The target is a protein from rosid plants that contains a lactate/malate dehydrogenase N-terminal domain, and the sequence used here may be just one domain of it.

Target sequence: MCSQEEETKSWKKLINIAVSGAAGMISNHLLFKLAAGEVFGPDQPIALKLLGSERSFQALEGVAMELEDSLFPLLREVSIGIDPYDVFQDVEWALLIGAKP

The binder is a nanobody, numbered sequentially along its chain rather than by an antibody scheme.

Starting nanobody: QVQLVETGGGLVQTGGSLRLSCKASGRTSSNLVIGWFRQAPGKERDFVAKIYWFTESETYADSVKGRFTISRDNASNMVYLLMNNLKPEDTAVYYCAASSIATGLRALDGSLAYWGQGTQVTVSS

Backbone model:
Amino acid sequence: MCSQEEETKSWKKLINIAVSGAAGMISNHLLFKLAAGEVFGPDQPIALKLLGSERSFQALEGVAMELEDSLFPLLREVSIGIDPYDVFQDVEWALLIGAKP
Amino acid sequence: QVQLVETGGGLVQTGGSLRLSCKASGRTSSNLVIGWFRQAPGKERDFVAKIYWFTESETYADSVKGRFTISRDNASNMVYLLMNNLKPEDTAVYYCAASSIATGLRALDGSLAYWGQGTQVTVSS
């Protein structure tokens, strides 16, 4: 049975997703797939919490700006940090990418 | 644990200037963004200015642009708010706030995790 479209127009509840190593090239592709709904689905709003380092901070800020500038309807918020304690706090998903600390 | 202490508030005449200081102590190496908020009696707490620690990129509320300047001194872990051309509507308790997370890179709605106790600024006519 196909789902009704707008009983399917309602968005699912927002989920928070932390991504480590978020300033790296490999992570860049994943972040855009997440924002486009290719990972959690086309009706799943997300907030991205991006973890980088002091060394990678400018690159991290740049990726976050690119994500925001792309205006993905599913991407409701982008935040960045360099302290894993705070970035991973209160998230539904933690994606641990092989980035340098 | 970051502790924030504001100083420099006081009474000043319309058109005058004040410089607020915020001293950060404790685990300050993880501070990413630090800023100032204010709360007038009976009002909600409003954003004033923020600065990214590493890039020194500055953001201001429209109501203070051109009159207020935020700055930092990395050596002393100090953040300053220079307030020029003060108006009676600038009267408020001013709070310093800091966070290890920057939210809303293009908006003024960032979430700051640690708050100071506040310092009163009163602008008389």

The site on the target includes a helical stretch from F57 to D69, a strand from E77 to G81, and nearby E54, I82, D83, D86 and V87. It mixes acidic and hydrophobic side chains, and all three of the nanobody's CDR loops reach it. Every structure and change in binding described here is a computer prediction, not a laboratory measurement. Each candidate makes one change to the parent, the best design so far.

## Position 106

What does R106T do in the binder's CDR3?

It is predicted to be deleterious. The parent's arginine forms a salt bridge with target D69, and packs against and hydrogen-bonds to target E68. The candidate has no reliable modelled pose. Threonine is short and uncharged, so it probably cannot serve this acidic patch.

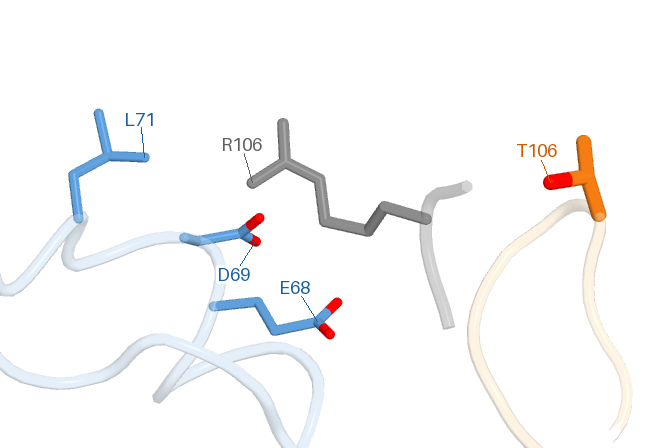
R106T is overlaid on the parent's pose near target E68, D69 and L71, with the old side chain gray, the new one orange and target residues blue. In every panel, a dashed line is a polar contact in that particular model; a bond that most other predictions lack is treated as absent in the text.

## Position 105

How does L105N, next door in CDR3, fare?

This change is predicted to be deleterious. Leucine rests against target A64, M65 and I80, with a backbone hydrogen bond to E68. The asparagine candidate cannot be placed with confidence; a polar amide likely suits that greasy surface poorly.

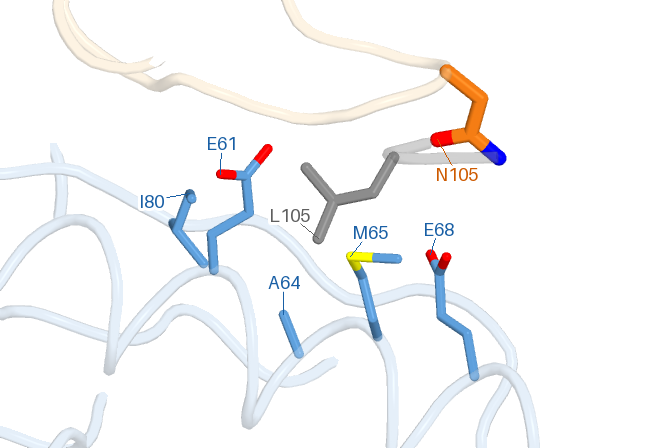
L105N is overlaid on the parent's pose beside target A64, M65, E68 and I80.

## Position 57

What follows from S57T in the binder's CDR2?

The predicted effect is neutral, and the parent stays. Neither serine nor threonine keeps a steady contact with the target here, so the extra methyl group seems to have little to affect.

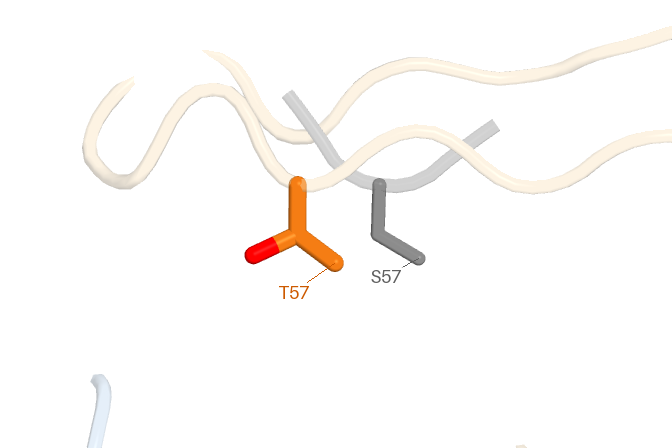
S57T is shown with no target residue close enough to draw.

## Position 103

What is the effect of T103H in CDR3?

A deleterious one is predicted. Threonine lies against E77 and S79 on the target's strand, whereas histidine leaves the pose uncertain. Threonine's branched side chain favors an extended backbone, and a bulkier ring may fit less well alongside a strand.

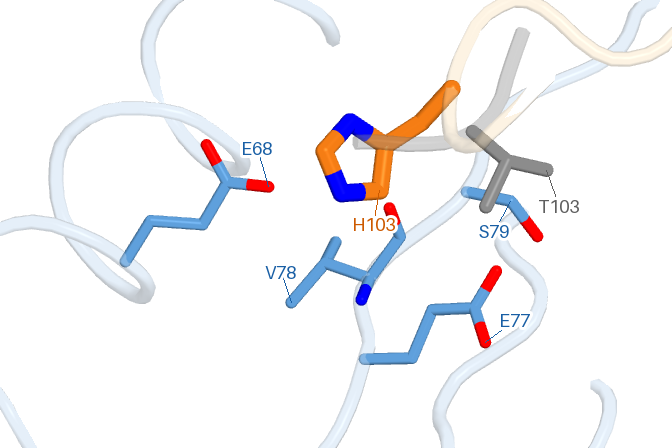
T103H is shown with target E68, E77, V78 and S79.

## Position 54

How does F54Y in the binder's CDR2 compare with the parent?

It is predicted to be neutral and is not kept. Both rings pack against target E54 and I82, and tyrosine adds a hydrogen bond to that glutamate. The new bond may simply replace bonds to water, for little net gain.

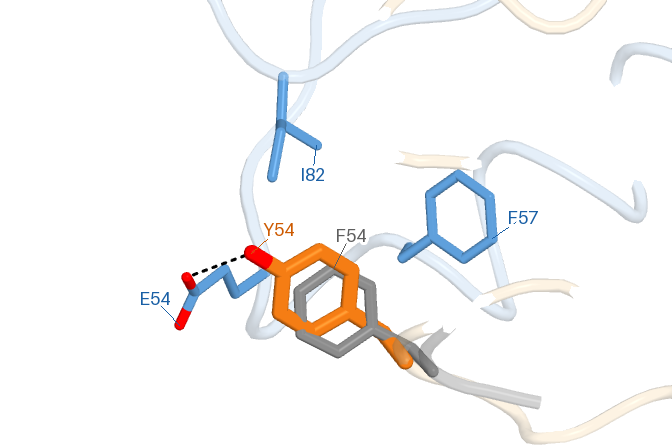
F54Y is shown with target E54, F57 and I82.

## Position 101

What happens with I101N in CDR3?

The prediction is deleterious. Isoleucine packs against target D86, and with asparagine no dependable pose emerges. Although its partner is acidic, this position appears to benefit from nonpolar bulk or a branched shape.

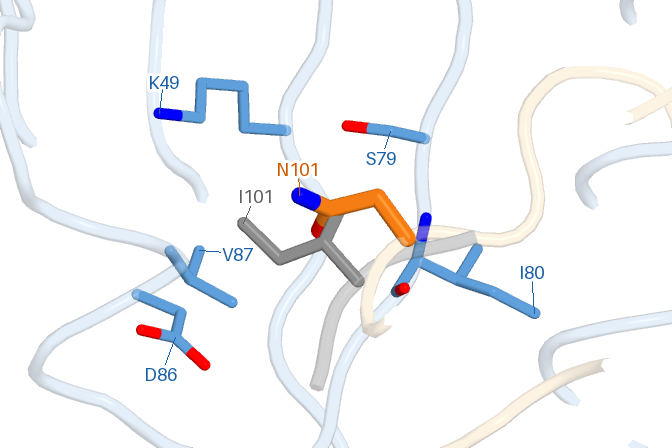
I101N is shown with target residues including I80, D86 and V87.

## Position 32

What does L32V do in CDR1?

It is predicted to be beneficial, and this candidate becomes the parent. Leucine touches target F57 and I80; valine keeps F57 and trades I80 for I82. Elsewhere, binder S30 gains a hydrogen bond to target D83, and binder F54 now meets target F57. The shorter hydrophobic side chain may let the neighboring loops settle closer.

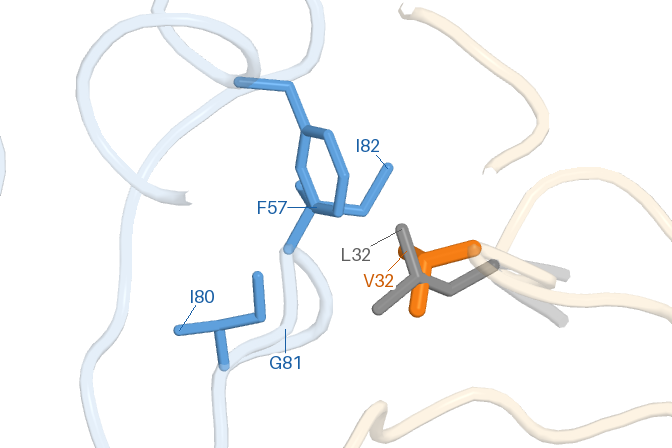
L32V is shown with target F57, I80, G81 and I82.

## An aromatic ring at 32

How does V32Y fare at the same position?

It is predicted to be strongly deleterious. Valine sits against target F57 and I82, but the tyrosine candidate has no trustworthy pose. A large ring probably overfills the space.

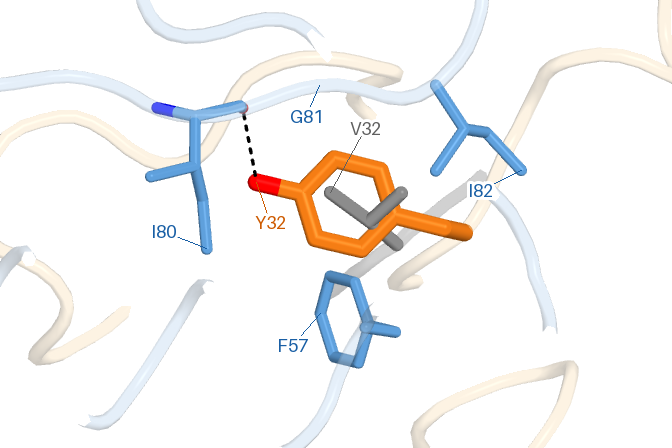
V32Y is shown with target F57, I80, G81 and I82.

## Position 100

What comes of S100R in CDR3?

The change is predicted to be neutral, so serine stays. Serine's hydrogen bond to target D86 gives way to packing and a salt bridge with the same residue. The charge attraction may be offset by the cost of ordering a long, flexible side chain.

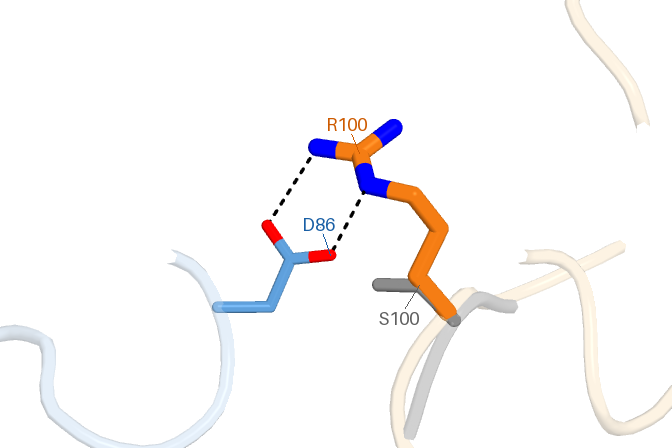
S100R is shown with target D86.

## Alanine at 32

What is the effect of V32A in CDR1?

A strongly deleterious effect is predicted. Valine's packing on target F57 and I82 gives way to an uncertain pose, and alanine is probably too small to fill the gap. With leucine and tyrosine also behind valine, this position seems to demand a close match in size.

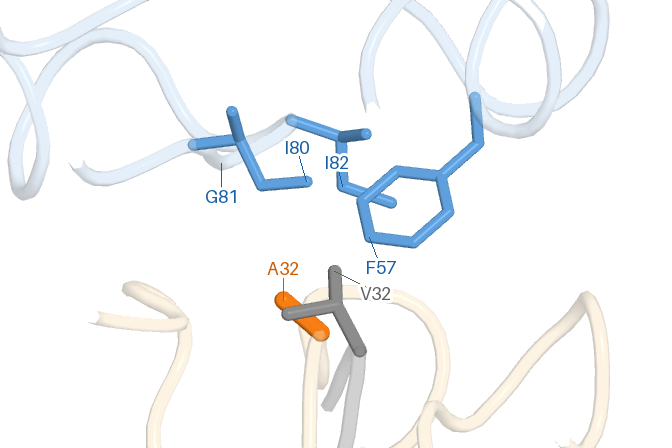
V32A is shown with target F57, I80, G81 and I82.

## Position 27

How does R27H in CDR1 fare?

It is predicted to be neutral, and the parent is retained. Arginine forms a salt bridge with target D83, while histidine makes no lasting contact. That bridge apparently contributes little, as is common for charge pairs exposed to water.

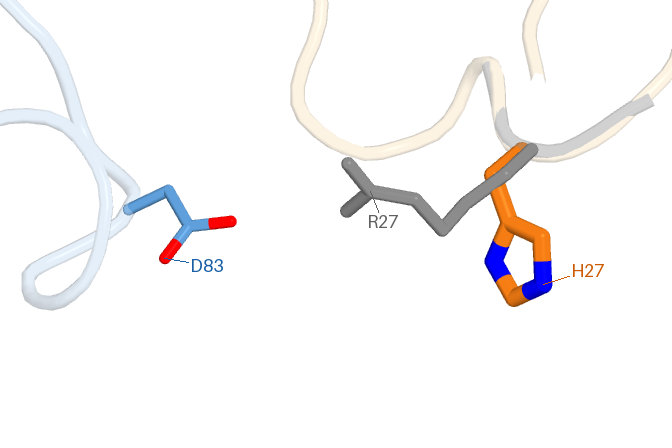
R27H is shown with target D83.

## Glycine at 100

What does S100G do in CDR3?

This candidate's change is predicted to be deleterious. Serine hydrogen-bonds to target D86, whereas glycine only grazes I80, G81, I82 and D86. Removing the side chain costs that bond and may also loosen the loop.

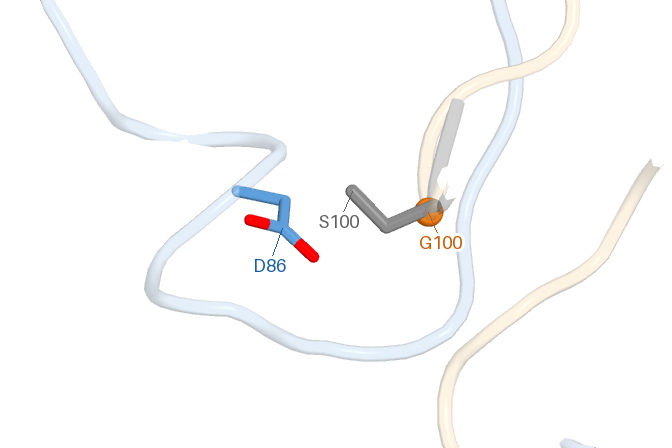
S100G is shown with target D86.

## Lysine at 100

What about S100K?

Here the prediction is neutral, and serine again stays. Lysine packs against target D86 without serine's hydrogen bond. Binder S30 loses its bond to target D83 but touches I82, and binder L105 adds packing on target E68. Across the variants at 100, having a side chain that reaches D86 seems to matter more than its charge.

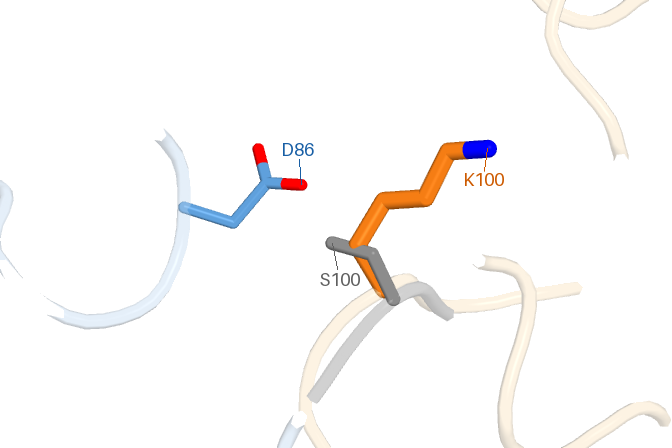
S100K is shown with target D86.

## Position 52

What follows from Y52L in CDR2?

It is predicted to be strongly beneficial, making this candidate the new parent. Tyrosine and leucine both pack against target F57 and E61, so their own contacts do not explain the gain. Binder T55 and L105 now also reach target E61, while binder S30 loses its hydrogen bond to target D83. The smaller side chain may allow a snugger fit against the helix.

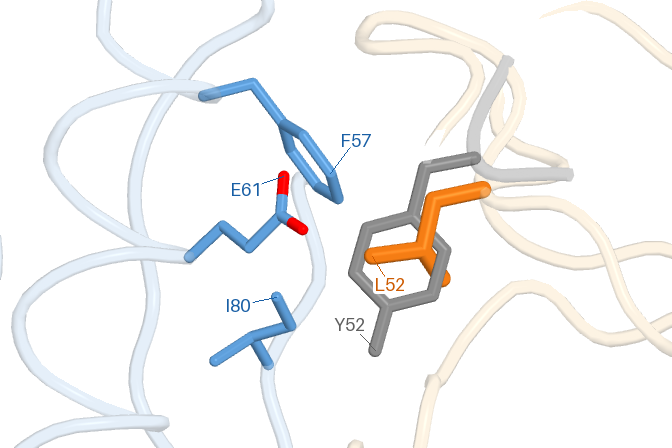
Y52L is shown with target F57, E61 and I80.

## Leucine at 103

How does T103L in CDR3 compare?

It is predicted to be deleterious. Leucine keeps threonine's contact with target E77 but loses S79. Binder R106 also loses its backbone hydrogen bond to target E68, though binder S30 regains its bond to D83. As with histidine, a larger side chain seems to sit poorly along the strand.

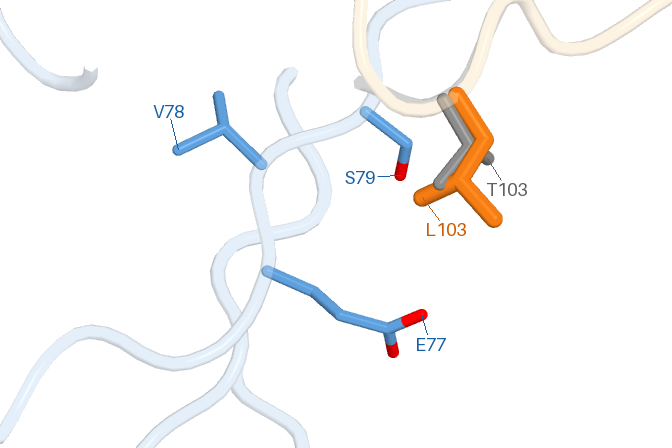
T103L is shown with target E77, V78 and S79.

## Tyrosine at 105

What happens with L105Y in CDR3?

A deleterious outcome is predicted. Leucine packs on target E61, A64, M65 and I80 and makes a backbone hydrogen bond to E68; tyrosine keeps only M65. Binder T55 loses target E61, although binder S30 recovers its bond to D83. Taken with asparagine, this suggests that the spot needs both leucine's greasiness and its compact shape.

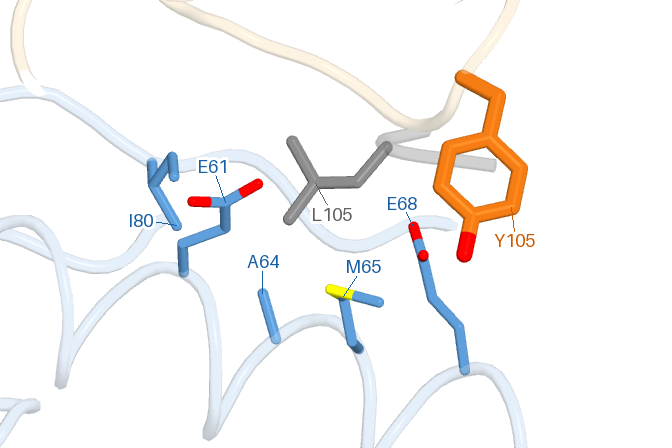
L105Y is shown with target E61, A64, M65, E68 and I80.

## Position 102

What does A102P do in CDR3?

It is predicted to be strongly deleterious. Alanine forms a backbone-to-backbone hydrogen bond with target I80, and the proline candidate yields no convincing pose. Proline lacks a backbone NH and restricts the chain, so it likely disrupts pairing with the target's strand.

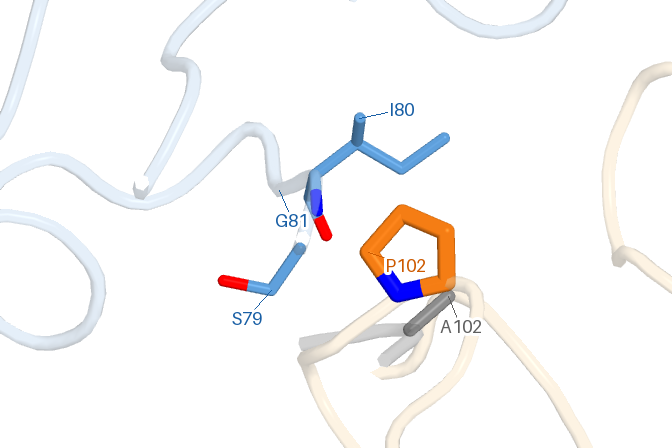
A102P is overlaid on the parent's pose beside target S79, I80 and G81.

## What the target favors

The best design carries L32V and Y52L. Its predicted binding is far better than the starting nanobody's, though the modelled interface is only moderately confident.

Final nanobody: QVQLVETGGGLVQTGGSLRLSCKASGRTSSNVVIGWFRQAPGKERDFVAKILWFTESETYADSVKGRFTISRDNASNMVYLLMNNLKPEDTAVYYCAASSIATGLRALDGSLAYWGQGTQVTVSS

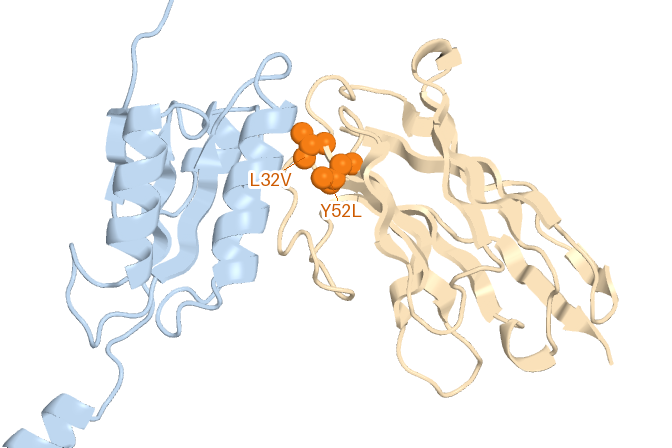
The whole final complex is shown with the target pale blue, the binder pale orange and the side chains that differ from the start as orange spheres.

The predictions favor a CDR3 that pairs with the target's strand, with binder A102 and G104 bonding backbone to backbone with target I80 and V78. Around that pairing, they favor a compact threonine at binder position 103, isoleucine at 101, leucine at 105 against target A64, M65 and I80, and arginine at 106 for target E68 and D69. Binder position 100 does best with a side chain that reaches target D86.

Around target F57, the preference is for modest aliphatic side chains: valine at binder position 32 and leucine at 52. Adding a hydrogen bond at binder 54 or a salt bridge at 100, or dropping the bridge at 27, makes little predicted difference.

The changes to avoid in the binder, by these predictions, are proline at 102, a very small or very large side chain at 32, glycine at 100, asparagine at 101 or 105, added bulk at 103 or 105, and a short, uncharged residue at 106.